Student: The target is a bacterial NIF system FeS cluster assembly NifU N-terminal domain-containing protein.

Target sequence: MDLYAEQIIDLSKNPLNRGALANASFTHSGVNTTCGDHVRLYVLVKGGKVKEAMWEGDGCAISIAAASVLTEEMRGKKVEDLGGIKKEDLFEWLGIDHLGPARVKCVTLCLETLQLGLTQEPNL

Starting minibinder: SEEEIEKELEELKKKIIEVGKKYGGDPEIASIFELFPELAEMARKSPRAFKLGKRYLERKLEEIKKRHQ

Modelled complex:
Amino acid sequence: MDLYAEQIIDLSKNPLNRGALANASFTHSGVNTTCGDHVRLYVLVKGGKVKEAMWEGDGCAISIAAASVLTEEMRGKKVEDLGGIKKEDLFEWLGIDHLGPARVKCVTLCLETLQLGLTQEPNL
Amino acid sequence: SEEEIEKELEELKKKIIEVGKKYGGDPEIASIFELFPELAEMARKSPRAFKLGKRYLERKLEEIKKRHQ
Repeated sequence: MDLYAEQIIDLSKNPLNRGALANASFTHSGVNTTCGDHVRLYVLVKGGKVKEAMWEGDGCAISIAAASVLTEEMRGKKVEDLGGIKKEDLFEWLGIDHLGPARVKCVTLCLETLQLGLTQEPNL
Repeated sequence: SEEEIEKELEELKKKIIEVGKKYGGDPEIASIFELFPELAEMARKSPRAFKLGKRYLERKLEEIKKRHQ
């Protein structure tokens, strides 16, 4: 029995922070052209910190779990610290020790979307 | 902190035992007892992984309790 595997399955069925956020400070979308997964991130910033982080999208179980965990980790962080989140952090949180290239893109789609959004938002 | 994590582990262990006494016939109880030691190992590796694993076990305990209401 593998607790990491069980929680990924649970997060895919009961995702965290799934939904839109009408008053988001910024939004950004990403697509994984390998598998067709997509994500849209909504981030509400107040006082230089992430007040809310939400997401919409469609994808495999591991991409849903990754988006859930990423947005949960973002909550309460200083916006300036978001760039410190690395793909290896996602692997650690989800208990992933090795993946094929296609699965790596599934796990990292949400993070890559965040990273691109951060570089493209001049008011952050 | 290590002290906060250790306290959380003991509190969860008490909840698992309590639910197991009341609903031991539920097949998911055995699974929860099997998984609990893995949570302690997670805590040594990653605080975030520990929080996710703890959330999962707490959700399973609540599902069992709801199933028997």

Tutor: All structures and binding outcomes here are predictions, with no measurements behind them.

Student: Might the binder's M42K/R48Y variant be expected to bind more poorly?

Tutor: Yes, far poorer binding is expected. In the starting binder, M42 rests against target L3 and Y4, while R48 touches target W93 and forms a salt bridge with E73. The variant has no reliable bound structure. Charging a hydrophobic contact or removing the salt bridge could each hurt. The starting design remains the incumbent, the best so far, on which the next step builds.

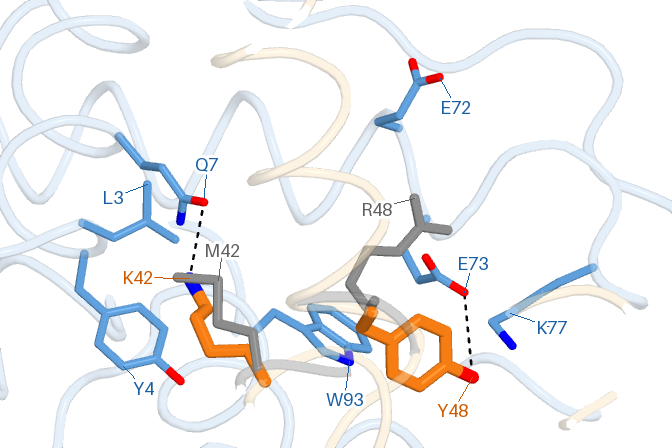
M42K/R48Y near target L3, Y4, E73 and W93, with old side chains gray, new ones orange and target residues blue. Throughout, dashed lines are the polar contacts of just the one model drawn; the text goes by what most predictions agree on, which may be fewer bonds.

Student: With E38Q/R48I, does the binder become less sticky toward the target?

Tutor: No, it is predicted to become stickier, and both mutations enter the incumbent. Binder E38, on helix 2, sits near the similarly negative target D2. Glutamine removes that repulsion, keeps the hydrogen bond to target L3's backbone and adds one to M1's. On helix 3, I48 gives up the salt bridge but lies against target E72, E73 and W93. Either mutation could supply the gain.

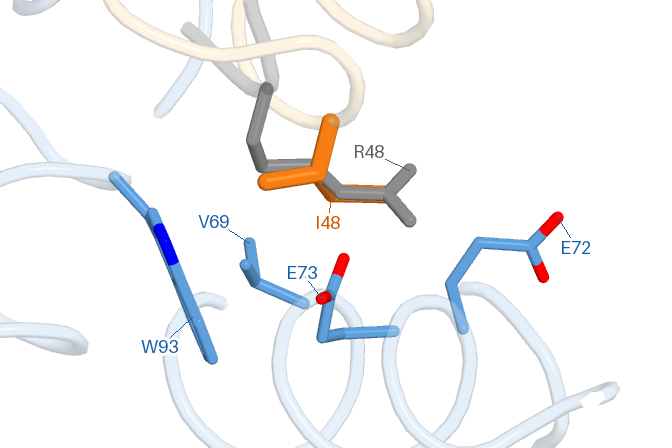
R48I beside target E72, E73 and W93.

Student: Could S46I/Y56L give the binder a tighter hold?

Tutor: No, the modelled hold stays similar, so the incumbent stands. In the binder's loop, S46 only grazes target W93, whereas isoleucine meets both E92 and W93. Leucine at 56 loses tyrosine's contact with target L3 and its hydrogen bond to E6, but picks up Q7. Gains and losses may cancel.

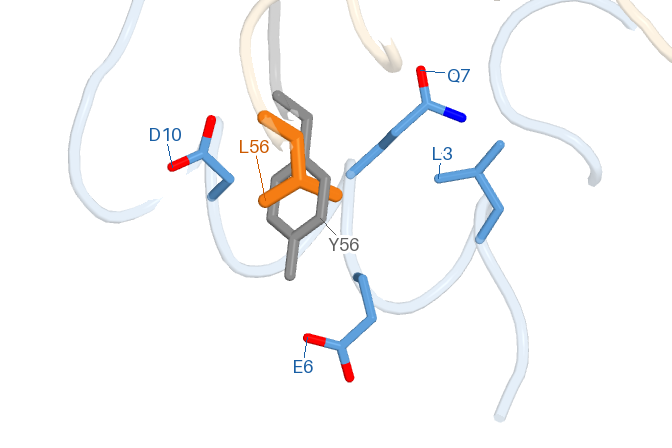
Y56L beside target L3, E6, Q7 and D10.

Student: Comment on whether R55K/R59K favours or disfavours binding.

Tutor: It strongly disfavours predicted binding and is dropped. Both arginines, on helix 3, form salt bridges with target D10 and hydrogen bonds with N14. Binder K59 keeps only the salt bridge, and K55 merely brushes target L16. Positive charge alone seems insufficient, perhaps because arginine's longer reach and branched tip engage several partners at once.

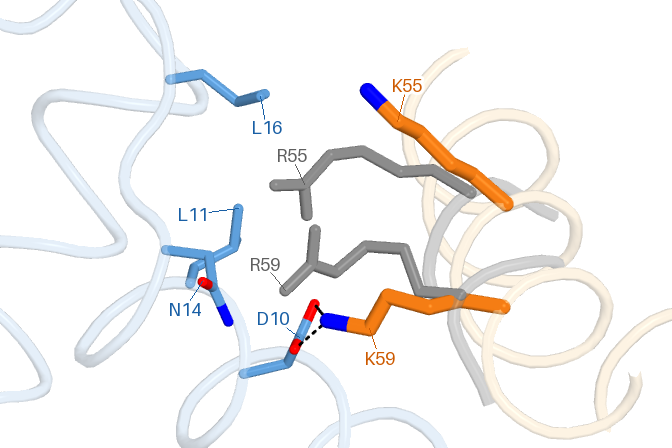
R55K/R59K near target D10, N14 and L16.

Student: Might Q38A/G53N be expected to bind more poorly?

Tutor: Yes, much poorer binding is expected, and neither mutation is kept. Alanine cannot make Q38's hydrogen bonds to the target backbone. Binder G53 lies close enough to bond to target Q7 through its own backbone, so asparagine may not fit. With no dependable placement for this variant, both explanations are conjecture.

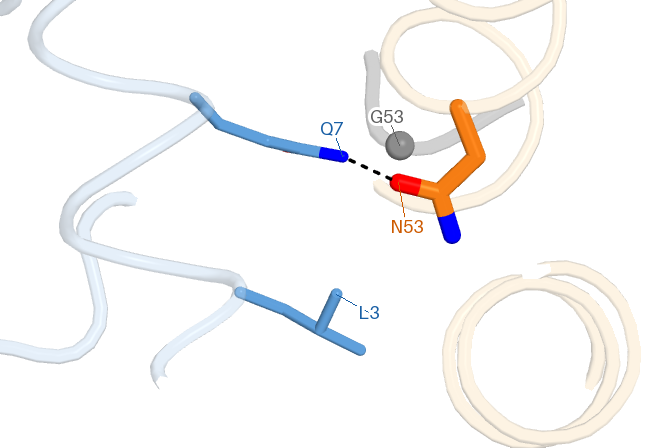
G53N beside target L3 and Q7.

Student: Does L35F/L52I make the binder less sticky?

Tutor: No, it should be about equally sticky, leaving the incumbent unchanged. Binder F35 still covers target M1 and L3, trading D2 for E6. Binder I52 retains target Q7 and V69 and adds L11, though L39 and L57 slip away from target L3. These hydrophobic replacements appear to redistribute contact without improving it.

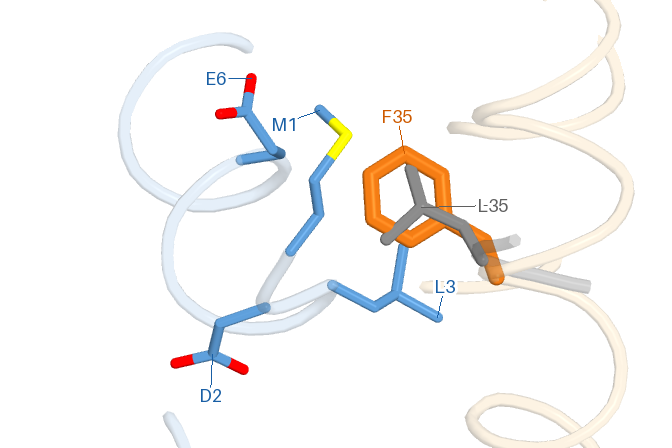
L35F among target M1, D2, L3 and E6.

Student: Could Q38Y/L52H tighten the hold?

Tutor: No, a looser hold is predicted, so the incumbent stays. Binder Y38 leans on target D2 and L3 but lacks glutamine's bonds to the backbone. Binder H52 keeps target V69, exchanges Q7 for E72 and hydrogen-bonds to E73. Binder E34 also loses its bond to target M1. Losses at the target's N-terminus may outweigh the new bond.

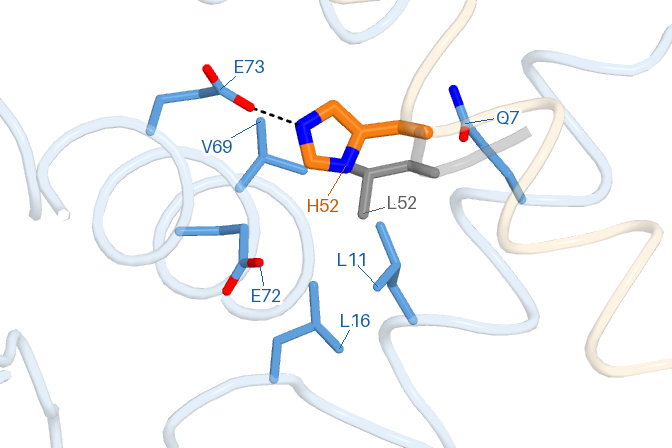
L52H near target Q7, V69, E72 and E73.

Student: Does I48W/R59N favour or disfavour binding?

Tutor: It is computed to disfavour binding heavily and is set aside. Binder W48 touches the same target residues as isoleucine: E72, E73 and W93. The short N59 makes no lasting contact, giving up arginine's links to target D10 and N14. That loss is the likelier cause, although tryptophan's bulk may contribute.

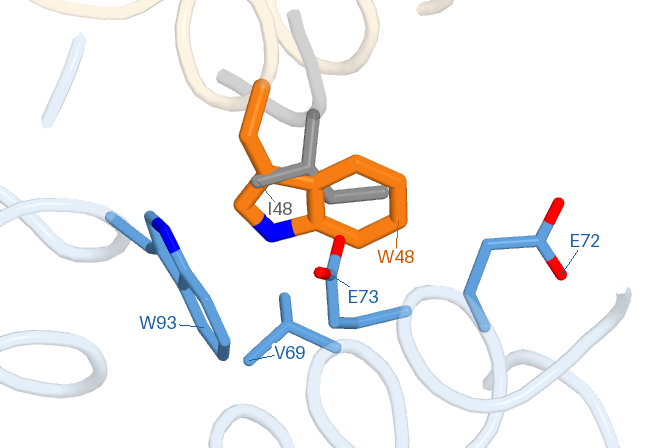
I48W beside target E72, E73 and W93.

Student: Might A49V/K51A bind more poorly?

Tutor: Yes, poorer binding is expected, and the pair is discarded. On helix 3, A49 skims target Y4, Q7 and W93, while valine settles against W93. Alanine at 51 removes a salt bridge to target E72, and binder R59 loses touch with target N14. The extra hydrophobic contact apparently fails to compensate, though the mutations' effects cannot be separated.

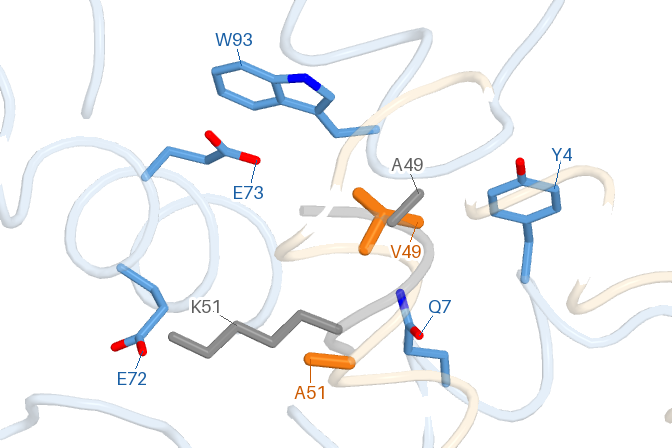
A49V/K51A near target Y4, E72 and W93.

Student: With E34K/K45D, does the binder become less sticky?

Tutor: No, predicted stickiness is about equal, and the incumbent remains. On helix 2, K34 loses glutamate's hydrogen bond to target M1's backbone, while D45 turns a faint contact with target Y4 into a hydrogen bond. Binder Q38 shifts a bond from target M1 to D2. It looks like an even exchange.

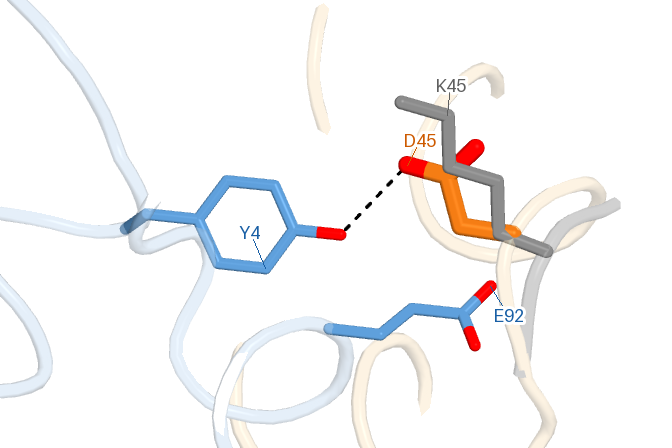
K45D near target Y4 and E92.

Student: Could M42K/E62D give a tighter hold?

Tutor: No, the computed hold is far looser, so neither is retained. Binder position 62 has no stable target contact before or after, which points toward M42K. Lysine still touches target L3 and Y4 and even bonds to Q7, so its contacts alone do not explain the drop. The cost of burying a charge would fit both this result and the first step.

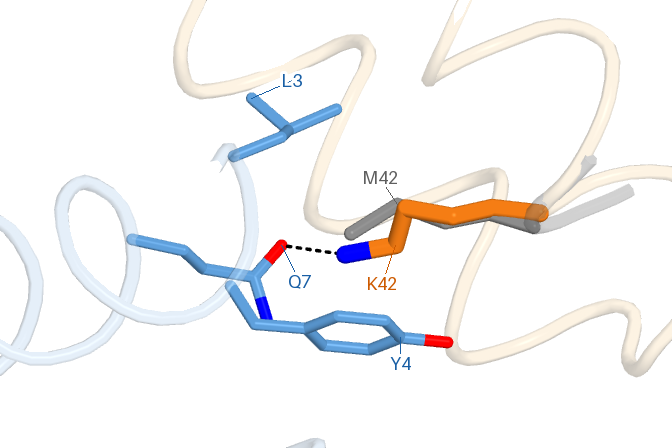
M42K beside target L3, Y4 and Q7.

Student: Comment on whether E34V/L35A favours binding.

Tutor: It disfavours predicted binding and is not carried forward. Valine at 34 loses glutamate's contact and hydrogen bond with target M1. Binder L35 spans target M1, D2 and L3, whereas alanine reaches only M1. Together, the shorter side chains probably leave the target's N-terminus less well covered.

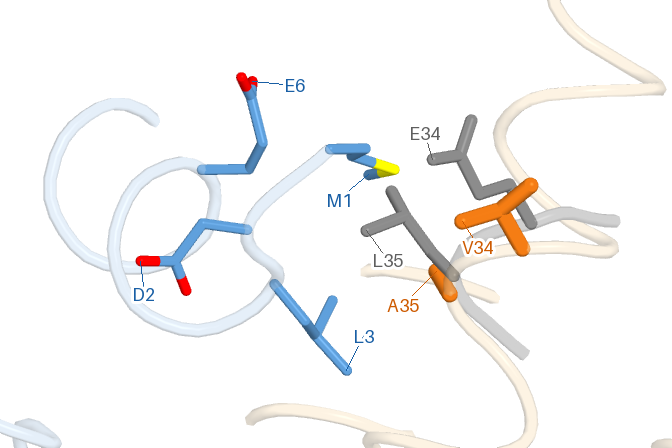
E34V/L35A near target M1, D2 and L3.

Student: Might I48K/Y56F be expected to bind more poorly?

Tutor: No, binding should be similar, and the incumbent holds. Binder K48 keeps target W93 and forms a salt bridge with E73, while binder K51 loses its bridge to target E72. Binder F56 cannot hydrogen-bond to target E6, but its ring still lies along L3, E6 and D10, and adds Q7. Tyrosine's hydroxyl may be dispensable here.

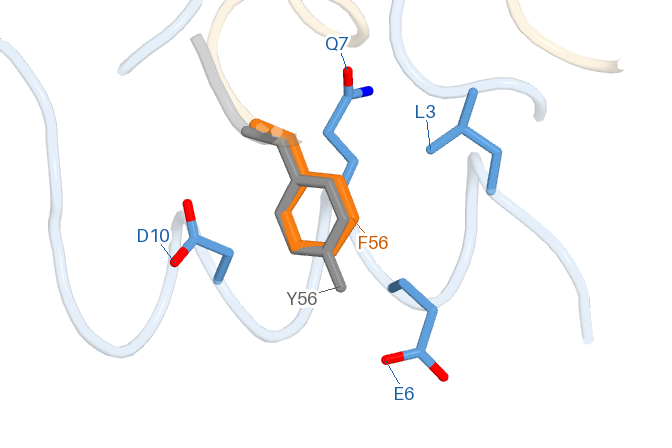
Y56F beside target L3, E6, Q7 and D10.

Student: Does P47A/L52Y leave the binder less sticky?

Tutor: No, it is modelled as stickier and becomes the incumbent. Binder L52 touches target Q7 and V69; tyrosine stretches across L16, V69, E72 and E73 and hydrogen-bonds to E73. Binder S46 and A49 gain contact with target E92 and W93 respectively, although I48 and K51 let go of target E72. Position 47 makes no steady contact either way, so tyrosine is the likelier contributor, but replacing proline could adjust helix 3. Histidine at 52 also bonds to E73 in a variant predicted to be weaker, so tyrosine's broader reach may matter.

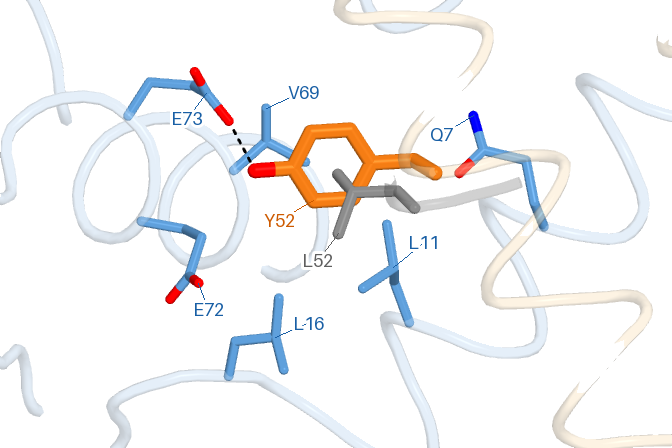
L52Y among target L16, V69, E72 and E73.

Student: Could L35E/R59P give a tighter hold?

Tutor: No, a much looser hold is predicted, with no trustworthy bound arrangement, and both are dropped. Glutamate replaces a hydrophobic contact on target M1 and L3 with a negative charge near D2. Proline removes arginine's bonds to target D10 and N14 and may distort helix 3. Either could be damaging.

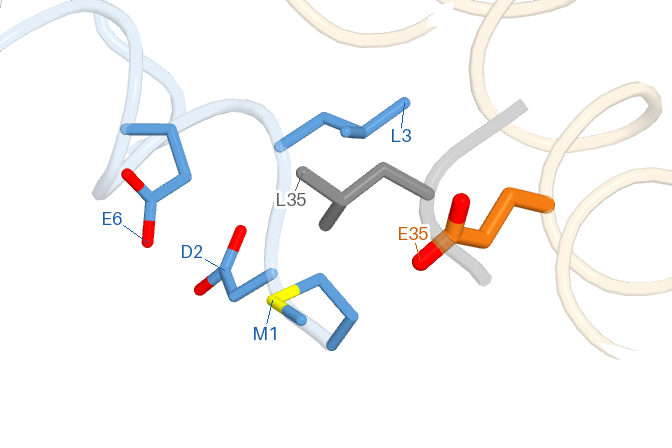
L35E near target M1, D2, L3 and E6.

Student: Does E6R/Y56F, both in the binder, favour or disfavour binding?

Tutor: It is predicted to do neither, so the incumbent stays. Binder position 6, on helix 1, has no persistent target contact with either charge. F56 meets target L3, E6, Q7 and D10 just as tyrosine does, again suggesting that the hydroxyl adds little.

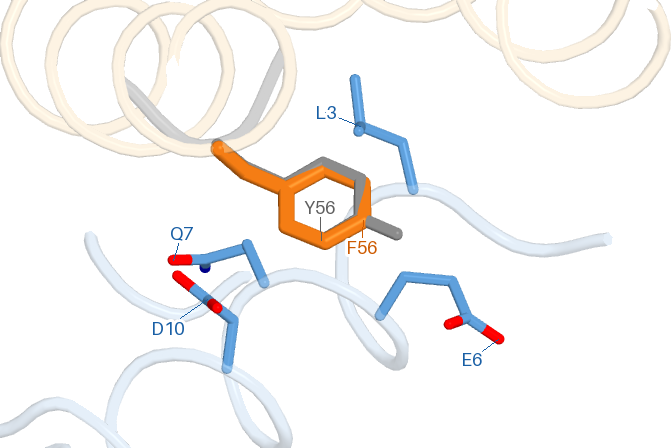
Y56F with target L3, E6, Q7 and D10.

Student: Which design is best overall?

Tutor: The one carrying E38Q/P47A/R48I/L52Y, predicted to bind far better than the start, with a confidently modelled interface.

Final sequence: SEEEIEKELEELKKKIIEVGKKYGGDPEIASIFELFPQLAEMARKSAIAFKYGKRYLERKLEEIKKRHQ

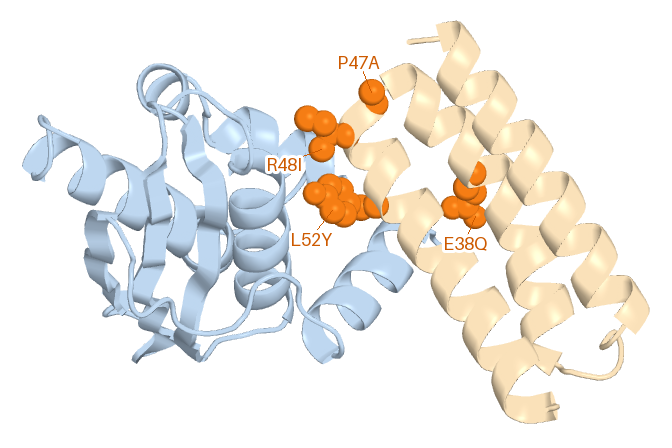
The whole final complex, with the target pale blue, the binder pale orange and side chains that differ from the start as orange spheres.

Student: What does this target want from a binder?

Tutor: The predictions favour hydrophobic cover for target M1, L3 and Y4, supplied by binder L35, L39 and M42, with neutral Q38 bonding to the target backbone. On helix 3, they favour arginines at 55 and 59 facing target D10 and N14, and tyrosine at 52 spanning target L16, V69, E72 and E73. Binder 56 accepts tyrosine or phenylalanine, and 48 seems to accommodate isoleucine or lysine against target E73 and W93.

Because the mutations come in pairs, individual lessons are inferences. Still, the predictions argue against charge at binder 35 or 42, shrinking 35, giving up Q38's hydrogen bonds, crowding G53, and replacing the arginine pair, even with lysines.